# Nanobody replacements against an RNA-binding S4 domain-containing protein

The target is an RNA-binding S4 domain-containing protein from Pseudomonadota.

Target sequence: MRLDLFLKFARLFKRRSLAQEVVKDGCVTVNDRVAKPGTPLKVGDRIVITLATRRMELEVAAVAGHQPKKEQAGALFTWVSDARTAPPNELEDDF

Starting nanobody, numbered sequentially along the chain: QVQLVESGGGLVQAGGSLRLSCAASGSISILGVWGWYRQAPGKQRELVAAIDVLDKIDYADSVKGRFTLSRDNAKNTVYLQMNSLKPEDTAVYYCNVYGKTSYWGQGTQVTVSS

Backbone model:
Amino acid sequence: MRLDLFLKFARLFKRRSLAQEVVKDGCVTVNDRVAKPGTPLKVGDRIVITLATRRMELEVAAVAGHQPKKEQAGALFTWVSDARTAPPNELEDDF
Amino acid sequence: QVQLVESGGGLVQAGGSLRLSCAASGSISILGVWGWYRQAPGKQRELVAAIDVLDKIDYADSVKGRFTLSRDNAKNTVYLQMNSLKPEDTAVYYCNVYGKTSYWGQGTQVTVSS
Repeated sequence: MRLDLFLKFARLFKRRSLAQEVVKDGCVTVNDRVAKPGTPLKVGDRIVITLATRRMELEVAAVAGHQPKKEQAGALFTWVSDARTAPPNELEDDF
Repeated sequence: QVQLVESGGGLVQAGGSLRLSCAASGSISILGVWGWYRQAPGKQRELVAAIDVLDKIDYADSVKGRFTLSRDNAKNTVYLQMNSLKPEDTAVYYCNVYGKTSYWGQGTQVTVSS
């Protein structure tokens, strides 16, 4: 199953095109390797998504040939961690 | 080079509303975290609200339920709807995009009178 489709089917991204853009930007690893939108996934693969203020790590629990219902999207993966940092409450001055 | 332009600040009575806008003049990375910060006289700049690439929004506890952050990707713009304003909301409000490269707006004054 393609990585970009998996991310959409799991409803981690609202659109496949957004998932493709984020993956192309180098923010997603599969089994510790920087992935491409077409990277094939199998059950047990580990996905890490690293954004400016959020790091998501998940394990593939199922693959699907069709987008599942919203209530079933969470069955495609198991959360390993979902770490979130707001931007710093205090930012350094730009003087 | 990208510029962030804030608008919508001003003077308003307590209980009133304002809508702030922030537009980018150029291309911003899709990974950028758009946010609003504020700085009152004699205080440090603090986060008010931020939205990430996945549309997850964080609010400071002091503004939850009163302020609403939204984004229009087609216009490269974020909005902060500020309702039920209080004198303690008086500050300069700054738009920011946080990420590999960070951008700041010039700030817009919001003054809430009692």

Every structure here is modeled and every binding outcome is a prediction drawn from it, not a measurement.

## K56W/D58T

Introduced into the starting nanobody, our first baseline, K56W/D58T is predicted to be neutral for binding. In CDR2, K56 lies against the target's R84, one positive charge beside another. Tryptophan removes that repulsion and keeps the packing, yet the mutant gains nothing overall. Neither residue at binder position 58 makes a steady contact.

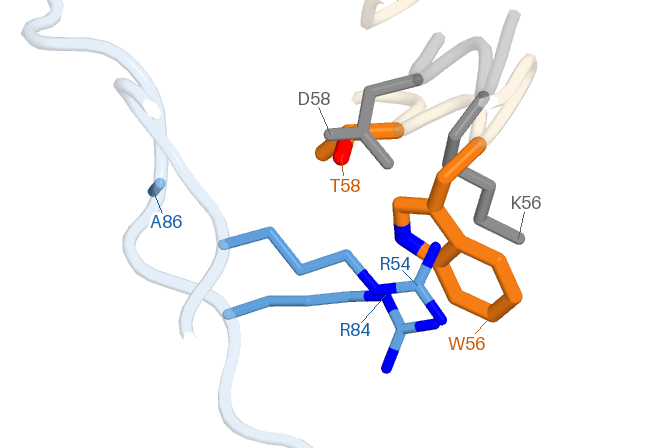
K56W/D58T near target R54, R84 and A86, with old side chains gray, new ones orange and target residues blue. The close-ups each come from a single predicted structure, whose polar contacts are dashed; some don't hold up in repeat predictions, and the text doesn't count them.

## I57T/G99S

With I57T/G99S, the modeled hold on the target is essentially unchanged. CDR2 position 57 has no steady contact as isoleucine or threonine, and serine in CDR3 loses only the glycine's glancing touch on target A52. Little seems to be at stake, and the baseline stays.

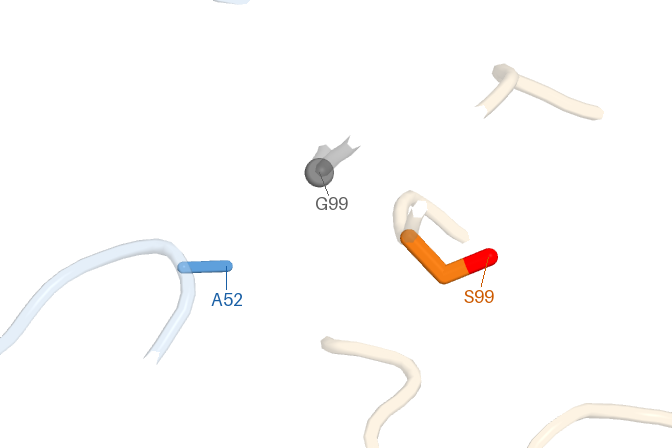
G99S beside target A52.

## S29K/V33G

The S29K/V33G mutant is one to drop, with far worse predicted binding. In CDR1, S29 has no lasting contact, while V33 grazes target A52, T53 and P87. The mutant cannot be docked reliably, and those sparse contacts do not explain why. Glycine may loosen the loop, but the lysine could equally be responsible.

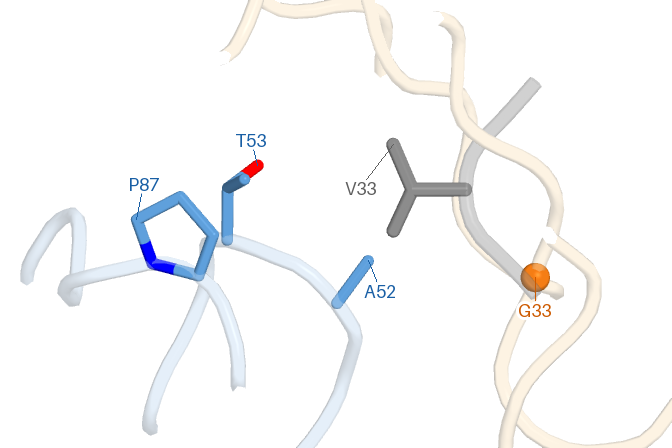
V33G near target A52, T53 and P87.

## L54K/D58Q

L54K/D58Q probably impairs binding severely, leaving no trustworthy pose. The binder's L54, in CDR2, rests on a hydrophobic patch formed by target F13, L51 and M56, whereas D58 has no steady partner. Burying a charge in that patch is the likelier cause.

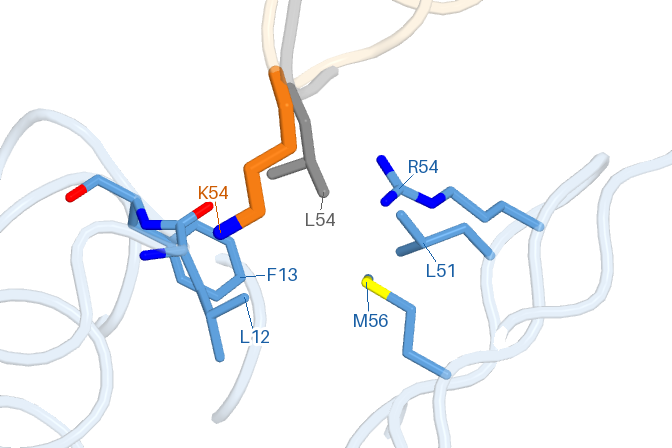
L54K laid onto the baseline pose, near target F13, L51 and M56.

## I30F/L54R

Against this target, I30F/L54R is predicted to be a far worse binder than the baseline, again with no convincing placement. I30 in CDR1 only brushes target E21. The bulkier phenylalanine may contribute, but a second positive residue aimed at the hydrophobic patch strengthens the suspicion that binder position 54 needs to be nonpolar.

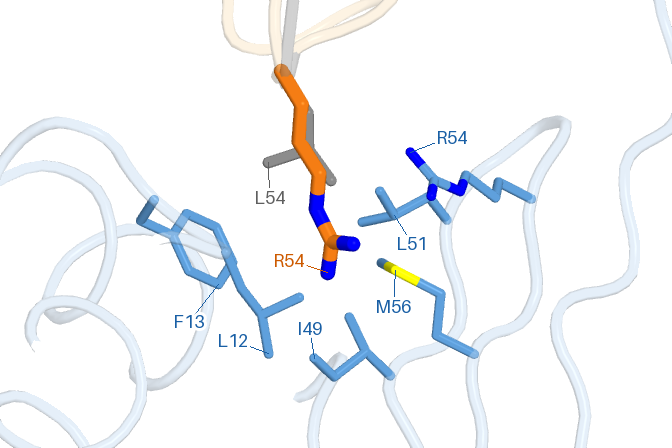
L54R laid onto the baseline pose, near target F13, L51 and M56.

## V33T/D52I

In this binder, V33T/D52I is a large predicted setback, and the model finds no dependable complex. Both V33 and the CDR2 residue D52 lightly touch target T53. Threonine preserves valine's shape, whereas isoleucine puts a branched hydrocarbon in place of a small polar group. I suspect the latter, though the contacts cannot settle it.

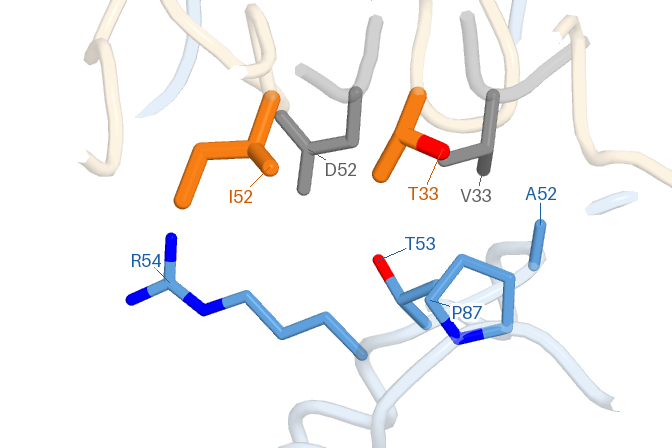
V33T/D52I near target A52, T53, R54 and P87.

## I30N/D52Q

With I30N/D52Q, the predicted grip loosens drastically and the pose becomes uncertain. The binder's I30 and D52 make only marginal contacts, with target E21 and T53 respectively, which hardly accounts for the loss. Glutamine is polar but longer than aspartate, so space at position 52 may be limited.

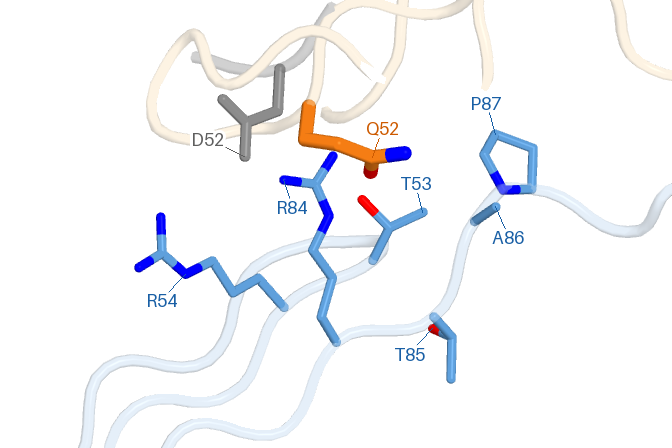
D52Q laid onto the baseline pose, near target T53, R54 and P87.

## L31N/D55I

The L31N/D55I mutant is discarded, as it is expected to bind far worse. L31 in CDR1 packs against V22 and D25 on a target helix, and D55 in CDR2 forms a salt bridge with target K14, which isoleucine cannot do. With two contacts disturbed and no reliable pose to inspect, the blame cannot be divided.

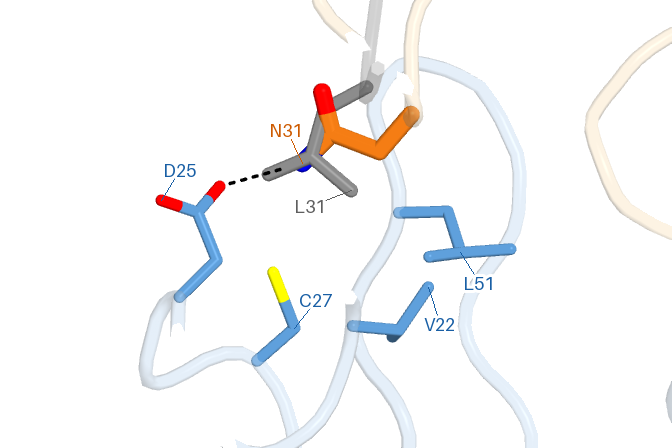
L31N near target V22, D25, C27 and L51.

## L54M/N96F

L54M/N96F is a probable impairment of binding, and the baseline stands. The binder's methionine keeps target F13 and M56 but exchanges L51 for L12. In CDR3, position 96 goes from grazing target L91 to packing on P87. Leucine's branched shape may fill the patch better, although the new aromatic ring could also carry a cost.

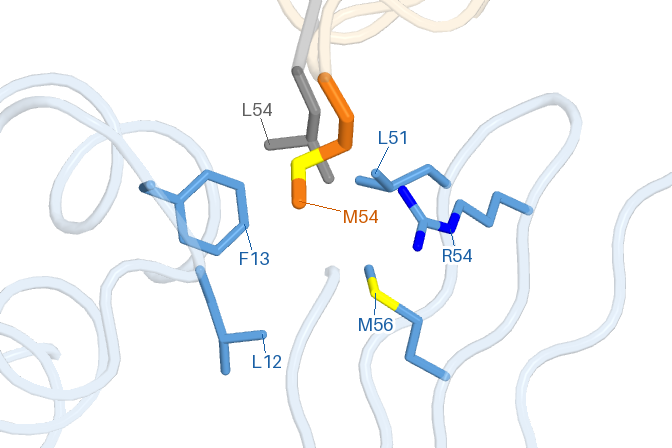
L54M among target L12, F13, L51 and M56.

## Y98F/G99N

The Y98F/G99N mutant is predicted to bind about as well as the baseline, which stays. The CDR3 ring still lies on target P88, with A52 replacing T53 as its other partner, and N99 finds no steady contact. The tyrosine hydroxyl looks dispensable.

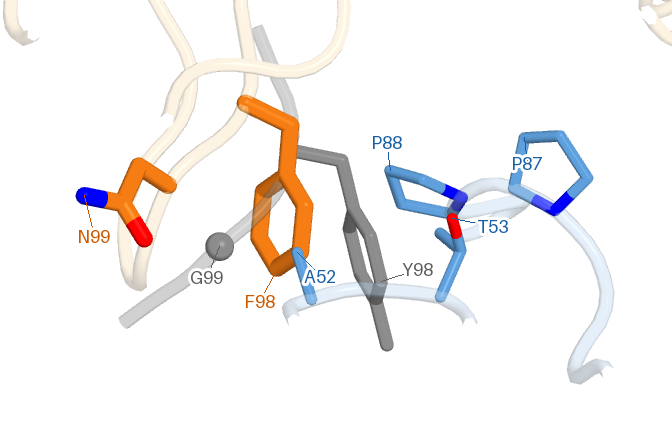
Y98F/G99N near target A52, T53, P87 and P88.

## G32A/K56D

Introducing G32A/K56D improves predicted binding, and this mutant becomes the baseline. Where the binder's K56 faced a like charge, D56 forms salt bridges with target R54 and R84. Since the mutant with tryptophan here gained nothing, attraction probably matters more than just removing repulsion. CDR1 position 32 makes no steady contact before or after, but alanine might help by stiffening the loop.

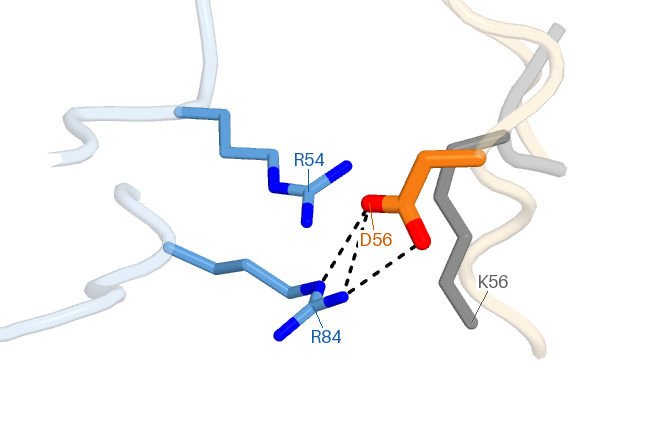
K56D beside target R54 and R84.

## D52N/G99S

With D52N/G99S, the modeled hold tightens, and both replacements are carried forward. In this baseline, the binder's D52 only skims target L51 and R54, whereas N52 hydrogen-bonds to target T53. S99 has no steady partner and appeared earlier in a neutral mutant, so asparagine is the likelier contributor. Unlike isoleucine or glutamine, it keeps aspartate's size and shape, and it adds a hydrogen-bond donor.

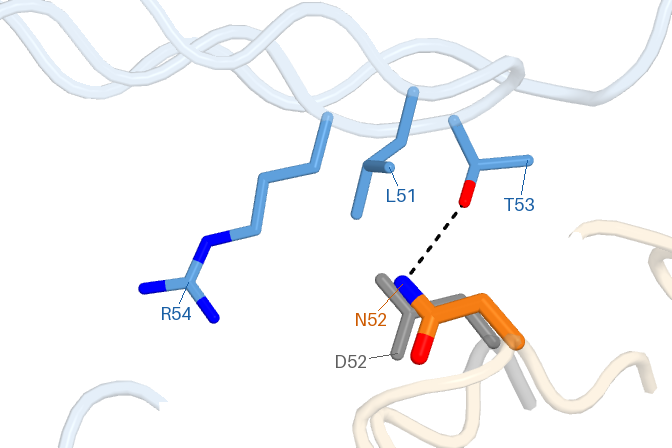
D52N near target L51, T53 and R54.

## I30N/D55W

The I30N/D55W mutant is rejected, with far weaker computed binding. The binder's I30 now packs on target L18 and E21. Asparagine keeps E21 and hydrogen-bonds to it, but loses L18. Tryptophan gives up the salt bridge to target K14 and scarcely reaches that residue. Extra packing of binder L54 on target R54 does not compensate, and either loss could be decisive.

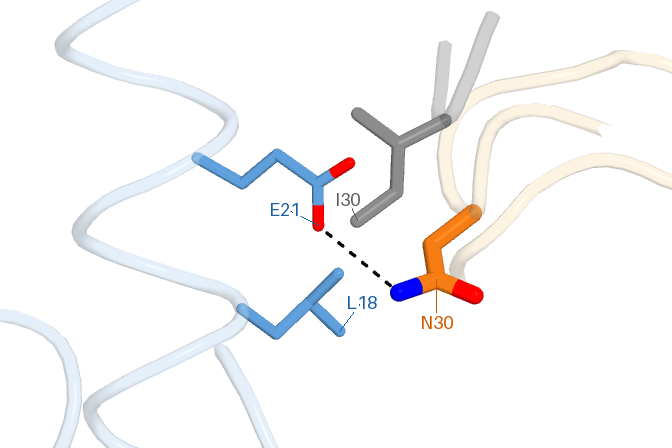
I30N beside target L18 and E21.

## L31S/V33T

L31S/V33T is a probable improvement in binding and gives us a new baseline. The binder's S31 loses leucine's contact with target C27, but stays against V22 and D25 and hydrogen-bonds to D25. A small hydroxyl seems well suited to that carboxylate. Binder position 33 shifts its packing from target T53 to A52.

Elsewhere, binder S29 also bonds to D25, framework Y37 regains a hydrogen bond to the target's P88 backbone, and N52 settles against target L51. The credit cannot be split, but threonine is tolerated here, which points toward D52I in the earlier V33T/D52I loss.

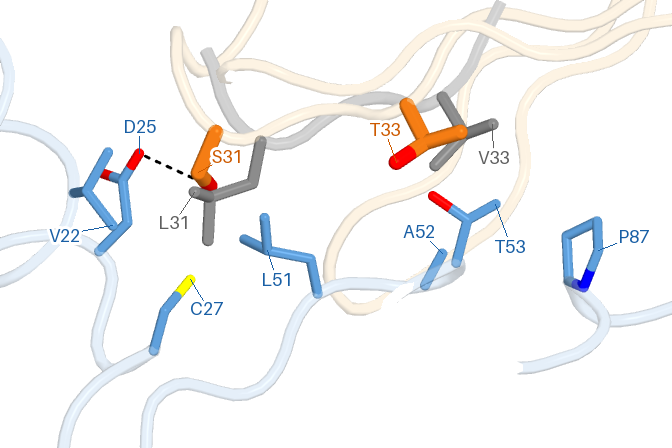
L31S/V33T near target V22, D25, C27, A52 and T53.

## D56Q/I57Y

D56Q/I57Y is predicted to make a worse binder than the baseline and is not kept. The binder's Q56 still lies against target R54 but loses the salt bridge and the packing on R84. Position 57, which only grazed R84, now makes a backbone hydrogen bond to R54.

The pose shifts, letting binder D58 bridge to R54, hydrogen-bond to T53 and pack on R84. Meanwhile, framework Y37 and R45 lose their hydrogen bonds to target P88 and N89, and Y37 its packing on N89. The new CDR2 contacts apparently do not repay these losses.

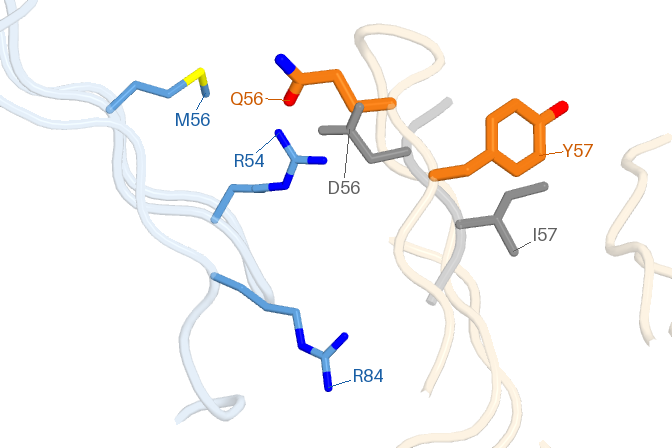
D56Q/I57Y near target R54, M56 and R84.

## L54Q/D56S

Introduced into the baseline, L54Q/D56S is a major predicted setback, with no credible pose. Glutamine brings a polar amide to the target's F13, L51 and M56 patch, and serine removes the charge that paired with target R54. Both are plausible causes.

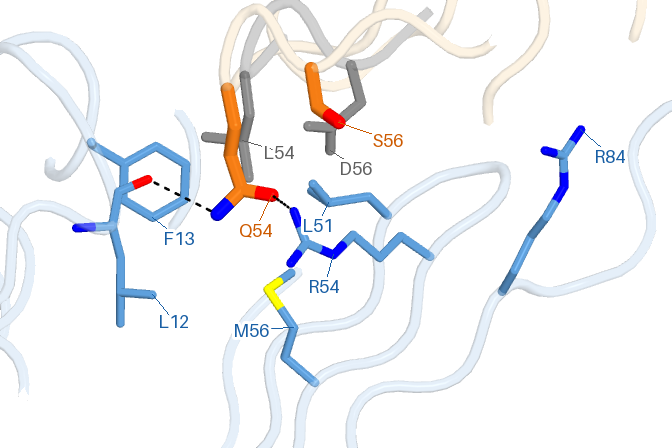
L54Q/D56S laid onto the baseline pose, near target F13, L51, R54, M56 and R84.

## The final design

The best design carries L31S/G32A/V33T/D52N/K56D/G99S. It is predicted to bind far better than the starting nanobody, through a confidently modeled interface.

Final sequence: QVQLVESGGGLVQAGGSLRLSCAASGSISISATWGWYRQAPGKQRELVAAINVLDDIDYADSVKGRFTLSRDNAKNTVYLQMNSLKPEDTAVYYCNVYSKTSYWGQGTQVTVSS

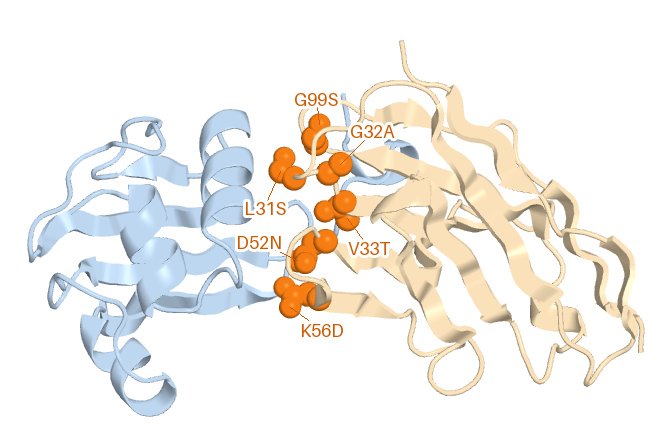
The final complex, with the target pale blue, the binder pale orange and side chains that differ from the start as orange spheres.

## What the target wants

The predictions favor a hydrophobic center in CDR2, with binder L54 on target F13, L51 and M56, and V53 on L18, V22 and L51. Beside it they favor acidic residues, with binder D56 pairing with target R54 and D58 with R84. A compact asparagine at binder position 52 supplies a hydrogen bond to target T53.

In CDR1, the models favor serines at 29 and 31 bonding to target D25, isoleucine at 30 against L18 and E21, and threonine at 33 against A52. An aromatic ring at binder position 98 covers target A52 and P88, while framework Y37, R45 and L47 hold the target's P87 to L91 stretch.

The predictions argue against polar or charged residues at binder position 54, losing the acid at 56, larger side chains at 52, and replacing I30 or D55. Because replacements always came in pairs, each of these preferences remains an inference.